The target was a DUF779 domain-containing protein from Microbacterium esteraromaticum. Its binding site lay across several strands and their adjoining loops, where aromatic and methionine side chains sat among acidic ones. A 63-residue minibinder faced this surface mainly with its first two helices.

Target sequence: MPAQQRPVGTRLTRTERQLMELLCSGTDAQSAIAREQLMQAQWGGYPHAECECFLLTFAGRAGLAPIDHDGGPFAMVEVSAHSETLGFIELWVVDGYLHSVDYMPFGDDHVQIPTRETHELTFAGRG

Starting binder: NREDLEIRRLRKEFFRLLKRLIREGGLRKSEAVEIVKEVNRNFHSPEDYRAAIRELLRRLRGR

The predicted pose of the binder on its target:
Amino acid sequence: MPAQQRPVGTRLTRTERQLMELLCSGTDAQSAIAREQLMQAQWGGYPHAECECFLLTFAGRAGLAPIDHDGGPFAMVEVSAHSETLGFIELWVVDGYLHSVDYMPFGDDHVQIPTRETHELTFAGRG
Amino acid sequence: NREDLEIRRLRKEFFRLLKRLIREGGLRKSEAVEIVKEVNRNFHSPEDYRAAIRELLRRLRGR
């Protein structure tokens, strides 16, 4: 059952923030820039009615360095249950700024993004 | 950048075709995981994904 829509520009939920923190947990310089952006990131909406994949937005970008990343997702989290990989959650950067979080399951379609309460989530590296 | 959004779109299509191939028995899930890891390391352009999509379509039709 999809959650009731929030206004665009509100805070990320606790679950969304925890996922973003894991996606931005890399030790490289670009991940450090991503963590600075995350401090200012707001919920940008659910782009599809059938899932809780979400966009990120910013009220303003003043003082935020752009992320230098090209070609594919910025970072990924592997989703597992019972030692089997179920899919990947991926973070996208567009024009240097945090843009979207997508869950890419190998199995059935989804409404909710996996959480650490429901699944094993492991940082799977920068793309 | 429009290229990153195009890659994102193509990657979603690539995943959709992988899921279909798994469902139809043409690919094991463990193989699909390794394909995705290889894609994550090596694919950086829309054409990389278009070539992979063409190959997956060929495999689906070659049955």

All structures here were modeled, so read every effect on binding as a prediction, not a measurement. Each round applied one or more swaps to the best design so far, the incumbent.

In round 1, predicted binding by the K12A variant trailed that of the starting design. On binder helix 1, Lys12 had formed a salt bridge with target Asp102 and rested against Met104. Alanine, short and uncharged, lost the bridge and only grazed the methionine, which probably explained the decline. Contacts with target Val94 and Asp95 also disappeared.

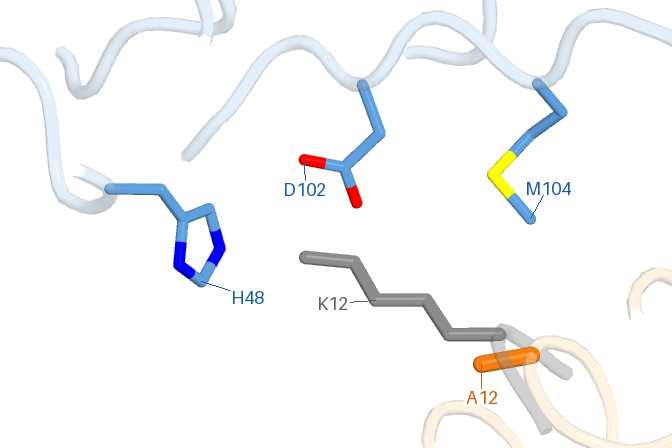
K12A, with the old side chain in gray, the new one in orange, and target His48, Asp102 and Met104 in blue. Throughout, dashed lines are the polar contacts of just the one model drawn; the text counts only contacts that most of the models share.

With K19M, in round 2, the binder was predicted to grip far worse. Lys19 on helix 1 had lain against target Pro105 and Phe106, hydrogen-bonded to the Gly107 backbone and paired with Asp109. Methionine kept only the Phe106 contact, suggesting that a greasy chain could not replace a polar tip at this loop.

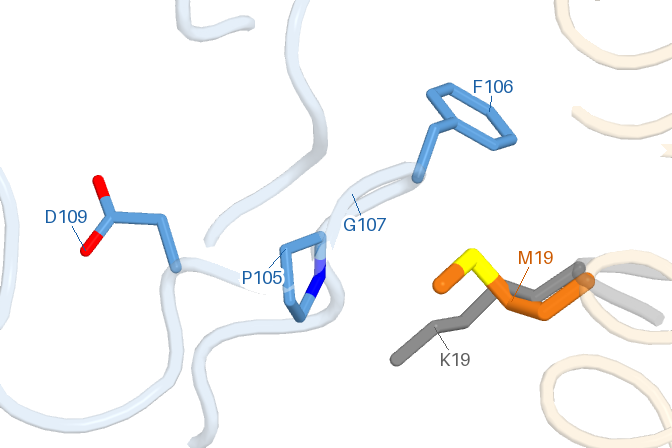
K19M beside target Pro105, Phe106, Gly107 and Asp109.

Round 3 tried N1Q+F15G, and the modeled interface came out much worse than the incumbent's. Binder Phe15 had covered target Met104 and Phe106, whereas glycine scarcely reached Met104. At the binder's tip, Gln1 lost Asn1's hydrogen bond to the target Asp95 backbone. Removing an aromatic ring from helix 1 was plausibly the greater cost, but the swaps were not tested separately.

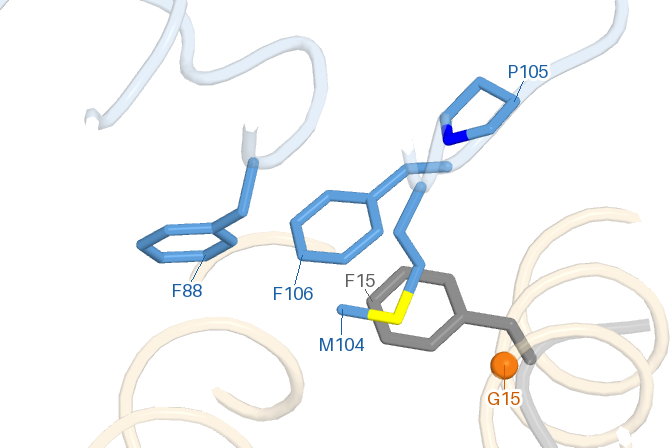
F15G with target Phe88, Met104, Pro105 and Phe106.

In round 4, the computed effect of K29N+V33A on binding was favorable. On helix 2, Asn29 replaced lysine's salt bridge to target Glu84 with a hydrogen bond and packing, while retaining Phe106 and the Thr85 backbone. Ala33 kept valine's partners, Thr85 and Phe106, and added Phe88, while binder Val36 reached target Met76. Smaller side chains may have let the helix settle closer. Both swaps were carried forward.

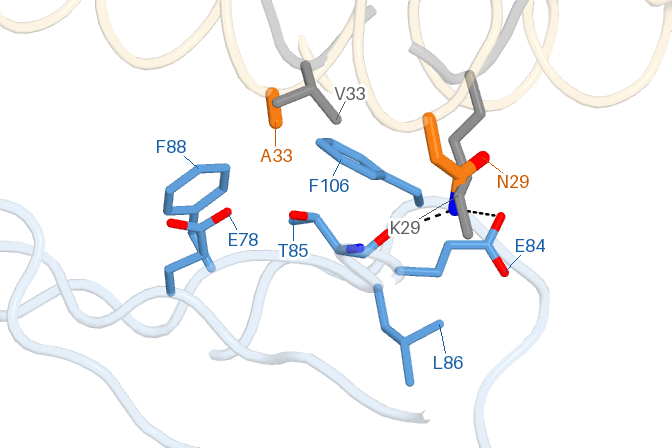
K29N+V33A near target Glu84, Thr85, Phe88 and Phe106.

The H44K variant's predicted engagement held steady in round 5, so the incumbent stayed. His44, in a binder loop, had touched target Gly71 and hydrogen-bonded to its backbone. Lysine merely brushed that glycine, implying that this peripheral bond contributed little.

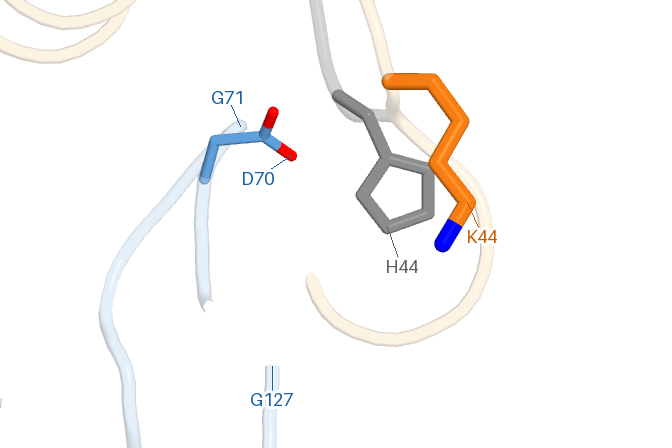
H44K with target Asp70, Gly71 and Gly127.

In round 6, predicted binding by K12I+A33H fell far behind the incumbent's. Ile12 touched target Met104, as lysine had. His33 gained a hydrogen bond to target Thr85 but lost Phe106, and binder Asn29 let go of both Phe106 and the Thr85 backbone. The bulkier histidine may have displaced helix 2, though isoleucine could have shared the blame.

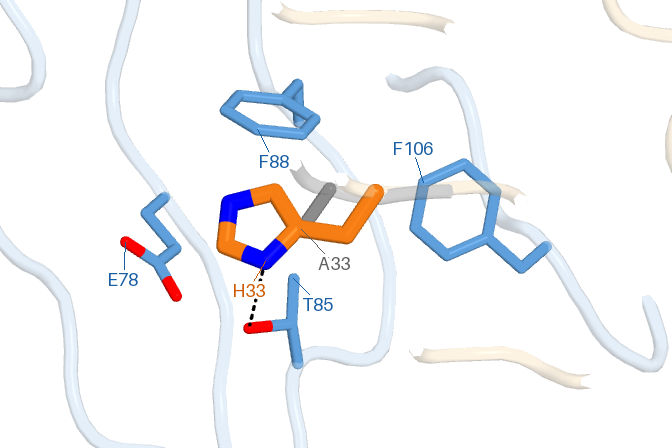
A33H among target Glu78, Thr85, Phe88 and Phe106.

With R11P+K19S, in round 7, the modeled grip weakened. Binder Arg11 had contacted target Pro73 and Trp92 and formed a salt bridge with Glu90; proline retained only Trp92. Ser19 lost target Pro105 but kept Phe106 and bonded to the Gly107 backbone. Proline lacks the backbone hydrogen that helices rely on and may have strained helix 1, but its effect could not be separated from serine's.

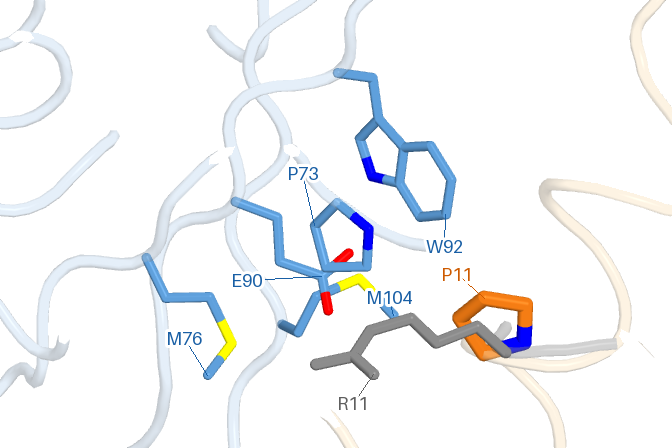
R11P with target Pro73, Glu90 and Trp92.

Round 8 tested R11S, and the predicted interface bettered the incumbent's. Serine kept target Trp92 while giving up arginine's contacts with Pro73 and Glu90, and binder Asp4 gained contacts with target Val94 and Asp95. The salt bridge was apparently dispensable, and a small, helix-compatible side chain perhaps let helix 1 seat more comfortably. Ser11 was kept.

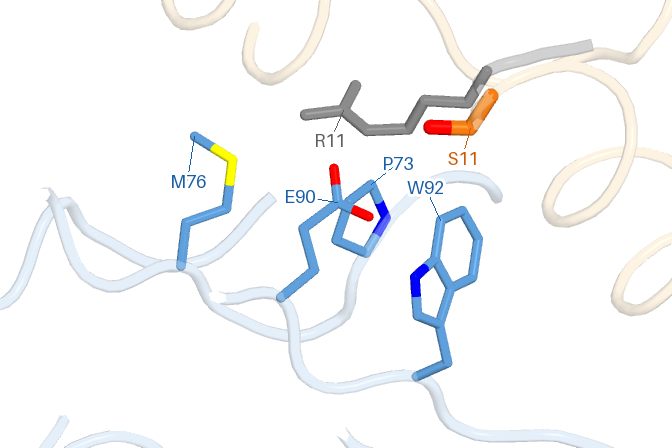
R11S beside target Pro73, Met76, Glu90 and Trp92.

In round 9, the computed effect of R8T was unfavorable. From helix 1, Arg8 had lain on target Trp92, hydrogen-bonded to Ser100 and paired with Asp102. Threonine only skimmed the tryptophan. Unlike the arginine at position 11, this one seemed to need its length and charge.

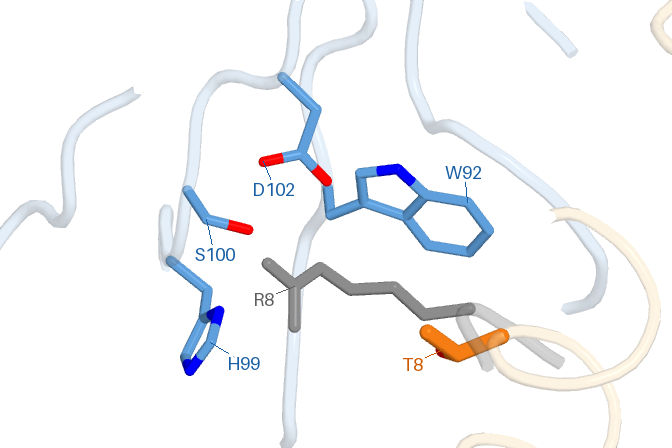
R8T with target Trp92, His99, Ser100 and Asp102.

The K12H variant's engagement was predicted to remain level in round 10, and lysine stayed. Histidine preserved the packing on target Met104 and exchanged the Asp102 salt bridge for a hydrogen bond. Set beside the alanine result, this suggested that reaching both partners mattered more than carrying a full charge.

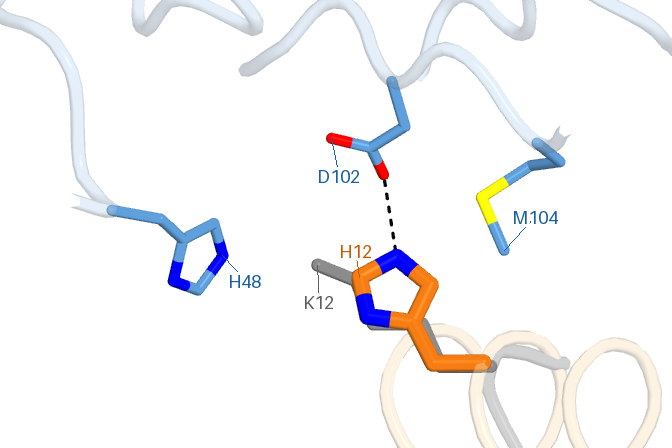
K12H near target His48, Asp102 and Met104.

In round 11, predicted binding by I7V+A32R lagged far behind the incumbent's. Val7 on helix 1 kept target Trp92 and added Gly71. Arg32 on helix 2 still touched target Phe106, but binder Asn29 and Ala33 both lost that ring, and Phe15 lost target Phe88. Crowding by the long arginine was a plausible cause, although neither swap was tried alone.

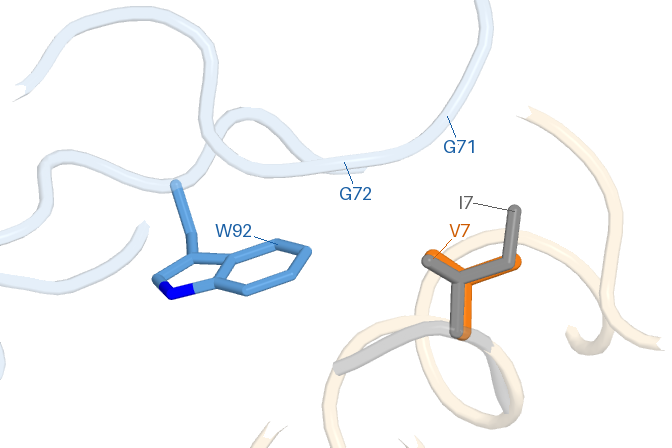
I7V with target Gly71, Gly72 and Trp92.

With D4N+D48E, in round 12, the binder was expected to grip better. Asp4 on helix 1 had touched target Val94 and bonded to the Asp95 backbone, placing two negative charges close together. Neutral Asn4 instead bonded to the backbones of Gly72 and Val93 and leaned on Trp92. Position 48, on helix 3, had no lasting target contact before or after, making Asn4 the likelier, though unproven, contributor. Both swaps joined the incumbent.

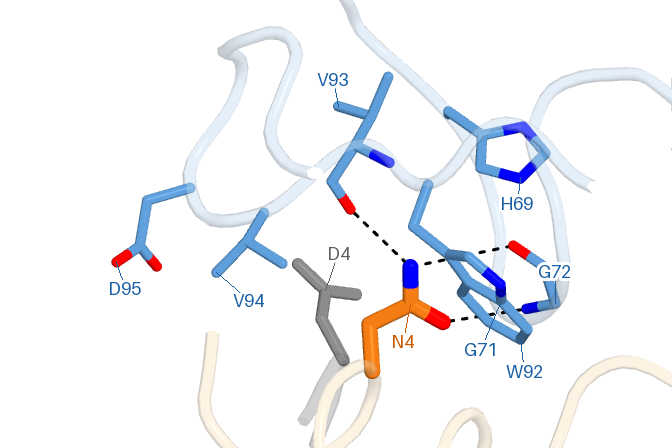
D4N among target Gly72, Trp92, Val93, Val94 and Asp95.

Round 13 tried F43Y, and the modeled interface roughly equaled the incumbent's. In this binder loop either ring only grazed target Gly71, so the added hydroxyl apparently had nothing useful to reach. Phenylalanine remained.

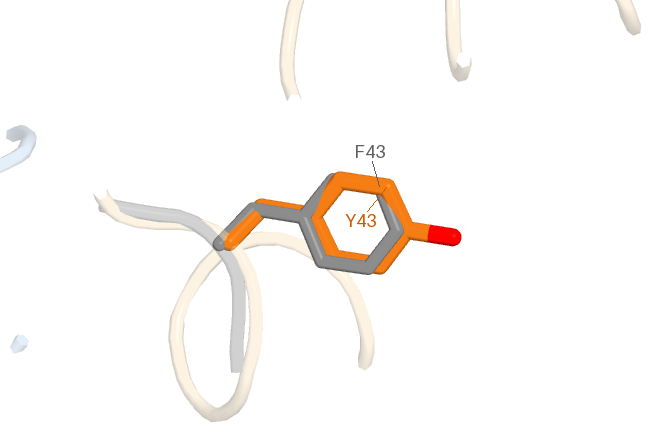
F43Y, with no target residue near enough to be drawn.

In round 14, the computed effect of N40F was about nil, and the swap was not kept. Asn40 on helix 2 had touched target Met76, while phenylalanine also spread over Pro73, Ala75 and Gly125 through Gly127. The contacts did not explain why this wider footprint brought no gain.

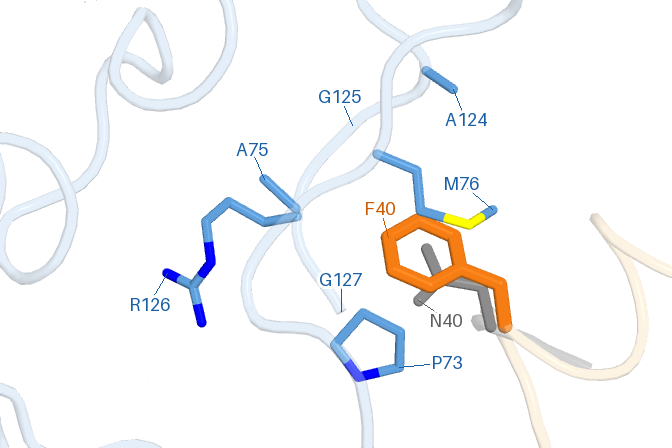
N40F with target Pro73, Ala75, Met76 and Gly125 through Gly127.

The N4L variant's predicted engagement faded sharply in round 15. Leucine rested on target Trp92 and Val94 but could not make asparagine's hydrogen bonds to the Gly72 and Val93 backbones. Binder Asn1 and Leu5 also lost their holds. Since leucine and asparagine are similar in size, the missing amide was the probable cause.

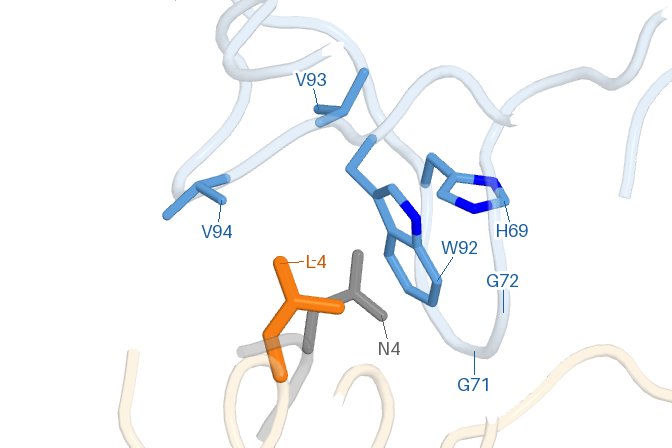
N4L beside target Gly72, Trp92, Val93 and Val94.

In round 16, predicted binding by N40L resembled that of the incumbent, which stayed. Leucine kept target Met76 and added Pro73 and Gly125 through Gly127. As with phenylalanine, extra hydrophobic contact at this edge seemed to offer little.

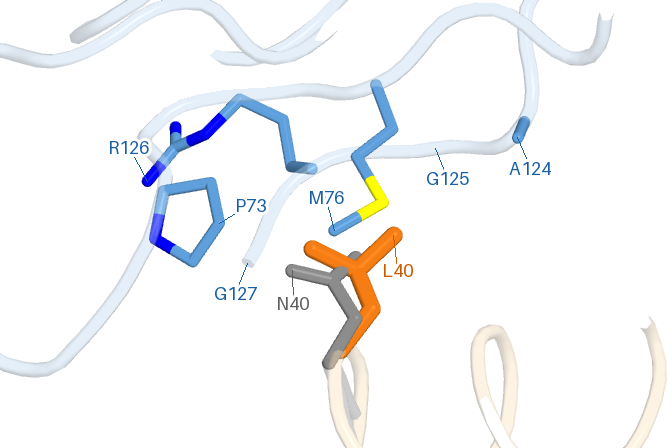
N40L with target Pro73, Met76 and Gly125 through Gly127.

The best design was therefore the one from round 12, carrying D4N+R11S+K29N+V33A+D48E. It was predicted to bind far better than the start, and its interface was modeled with confidence.

Final binder: NRENLEIRRLSKEFFRLLKRLIREGGLRNSEAAEIVKEVNRNFHSPEEYRAAIRELLRRLRGR

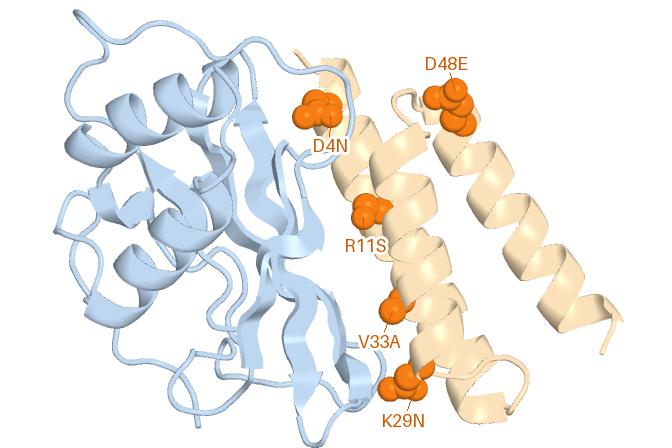
The final complex, with the target in pale blue, the binder in pale orange and the changed side chains as orange spheres.

Overall, the predictions favored a binder that covered target Phe88, Trp92, Met104 and Phe106 and surrounded that patch with well-placed polar groups. On helix 1, this meant an amide at position 4 for the target backbone, Arg8 reaching Ser100 and Asp102, and a small Ser11, which hydrogen-bonded to target Glu90 in the final model. It also meant lysine or histidine at 12, probably an aromatic ring at 15, and Lys19 facing target Asp109. On helix 2, they favored compact residues at 29, 32 and 33 around target Phe106, alongside binder Val36.

The predictions argued against replacing the polar groups at binder positions 4 and 19 with hydrophobic ones, or cutting 8 and 12 too short to reach their partners. Less certainly, because those swaps came in pairs, they disfavored proline at 11 and bulk at 32 or 33. Swaps at 40, 43 and 44 mattered little, so fit and chemistry at the center of the site appeared more valuable than extra contacts at its rim.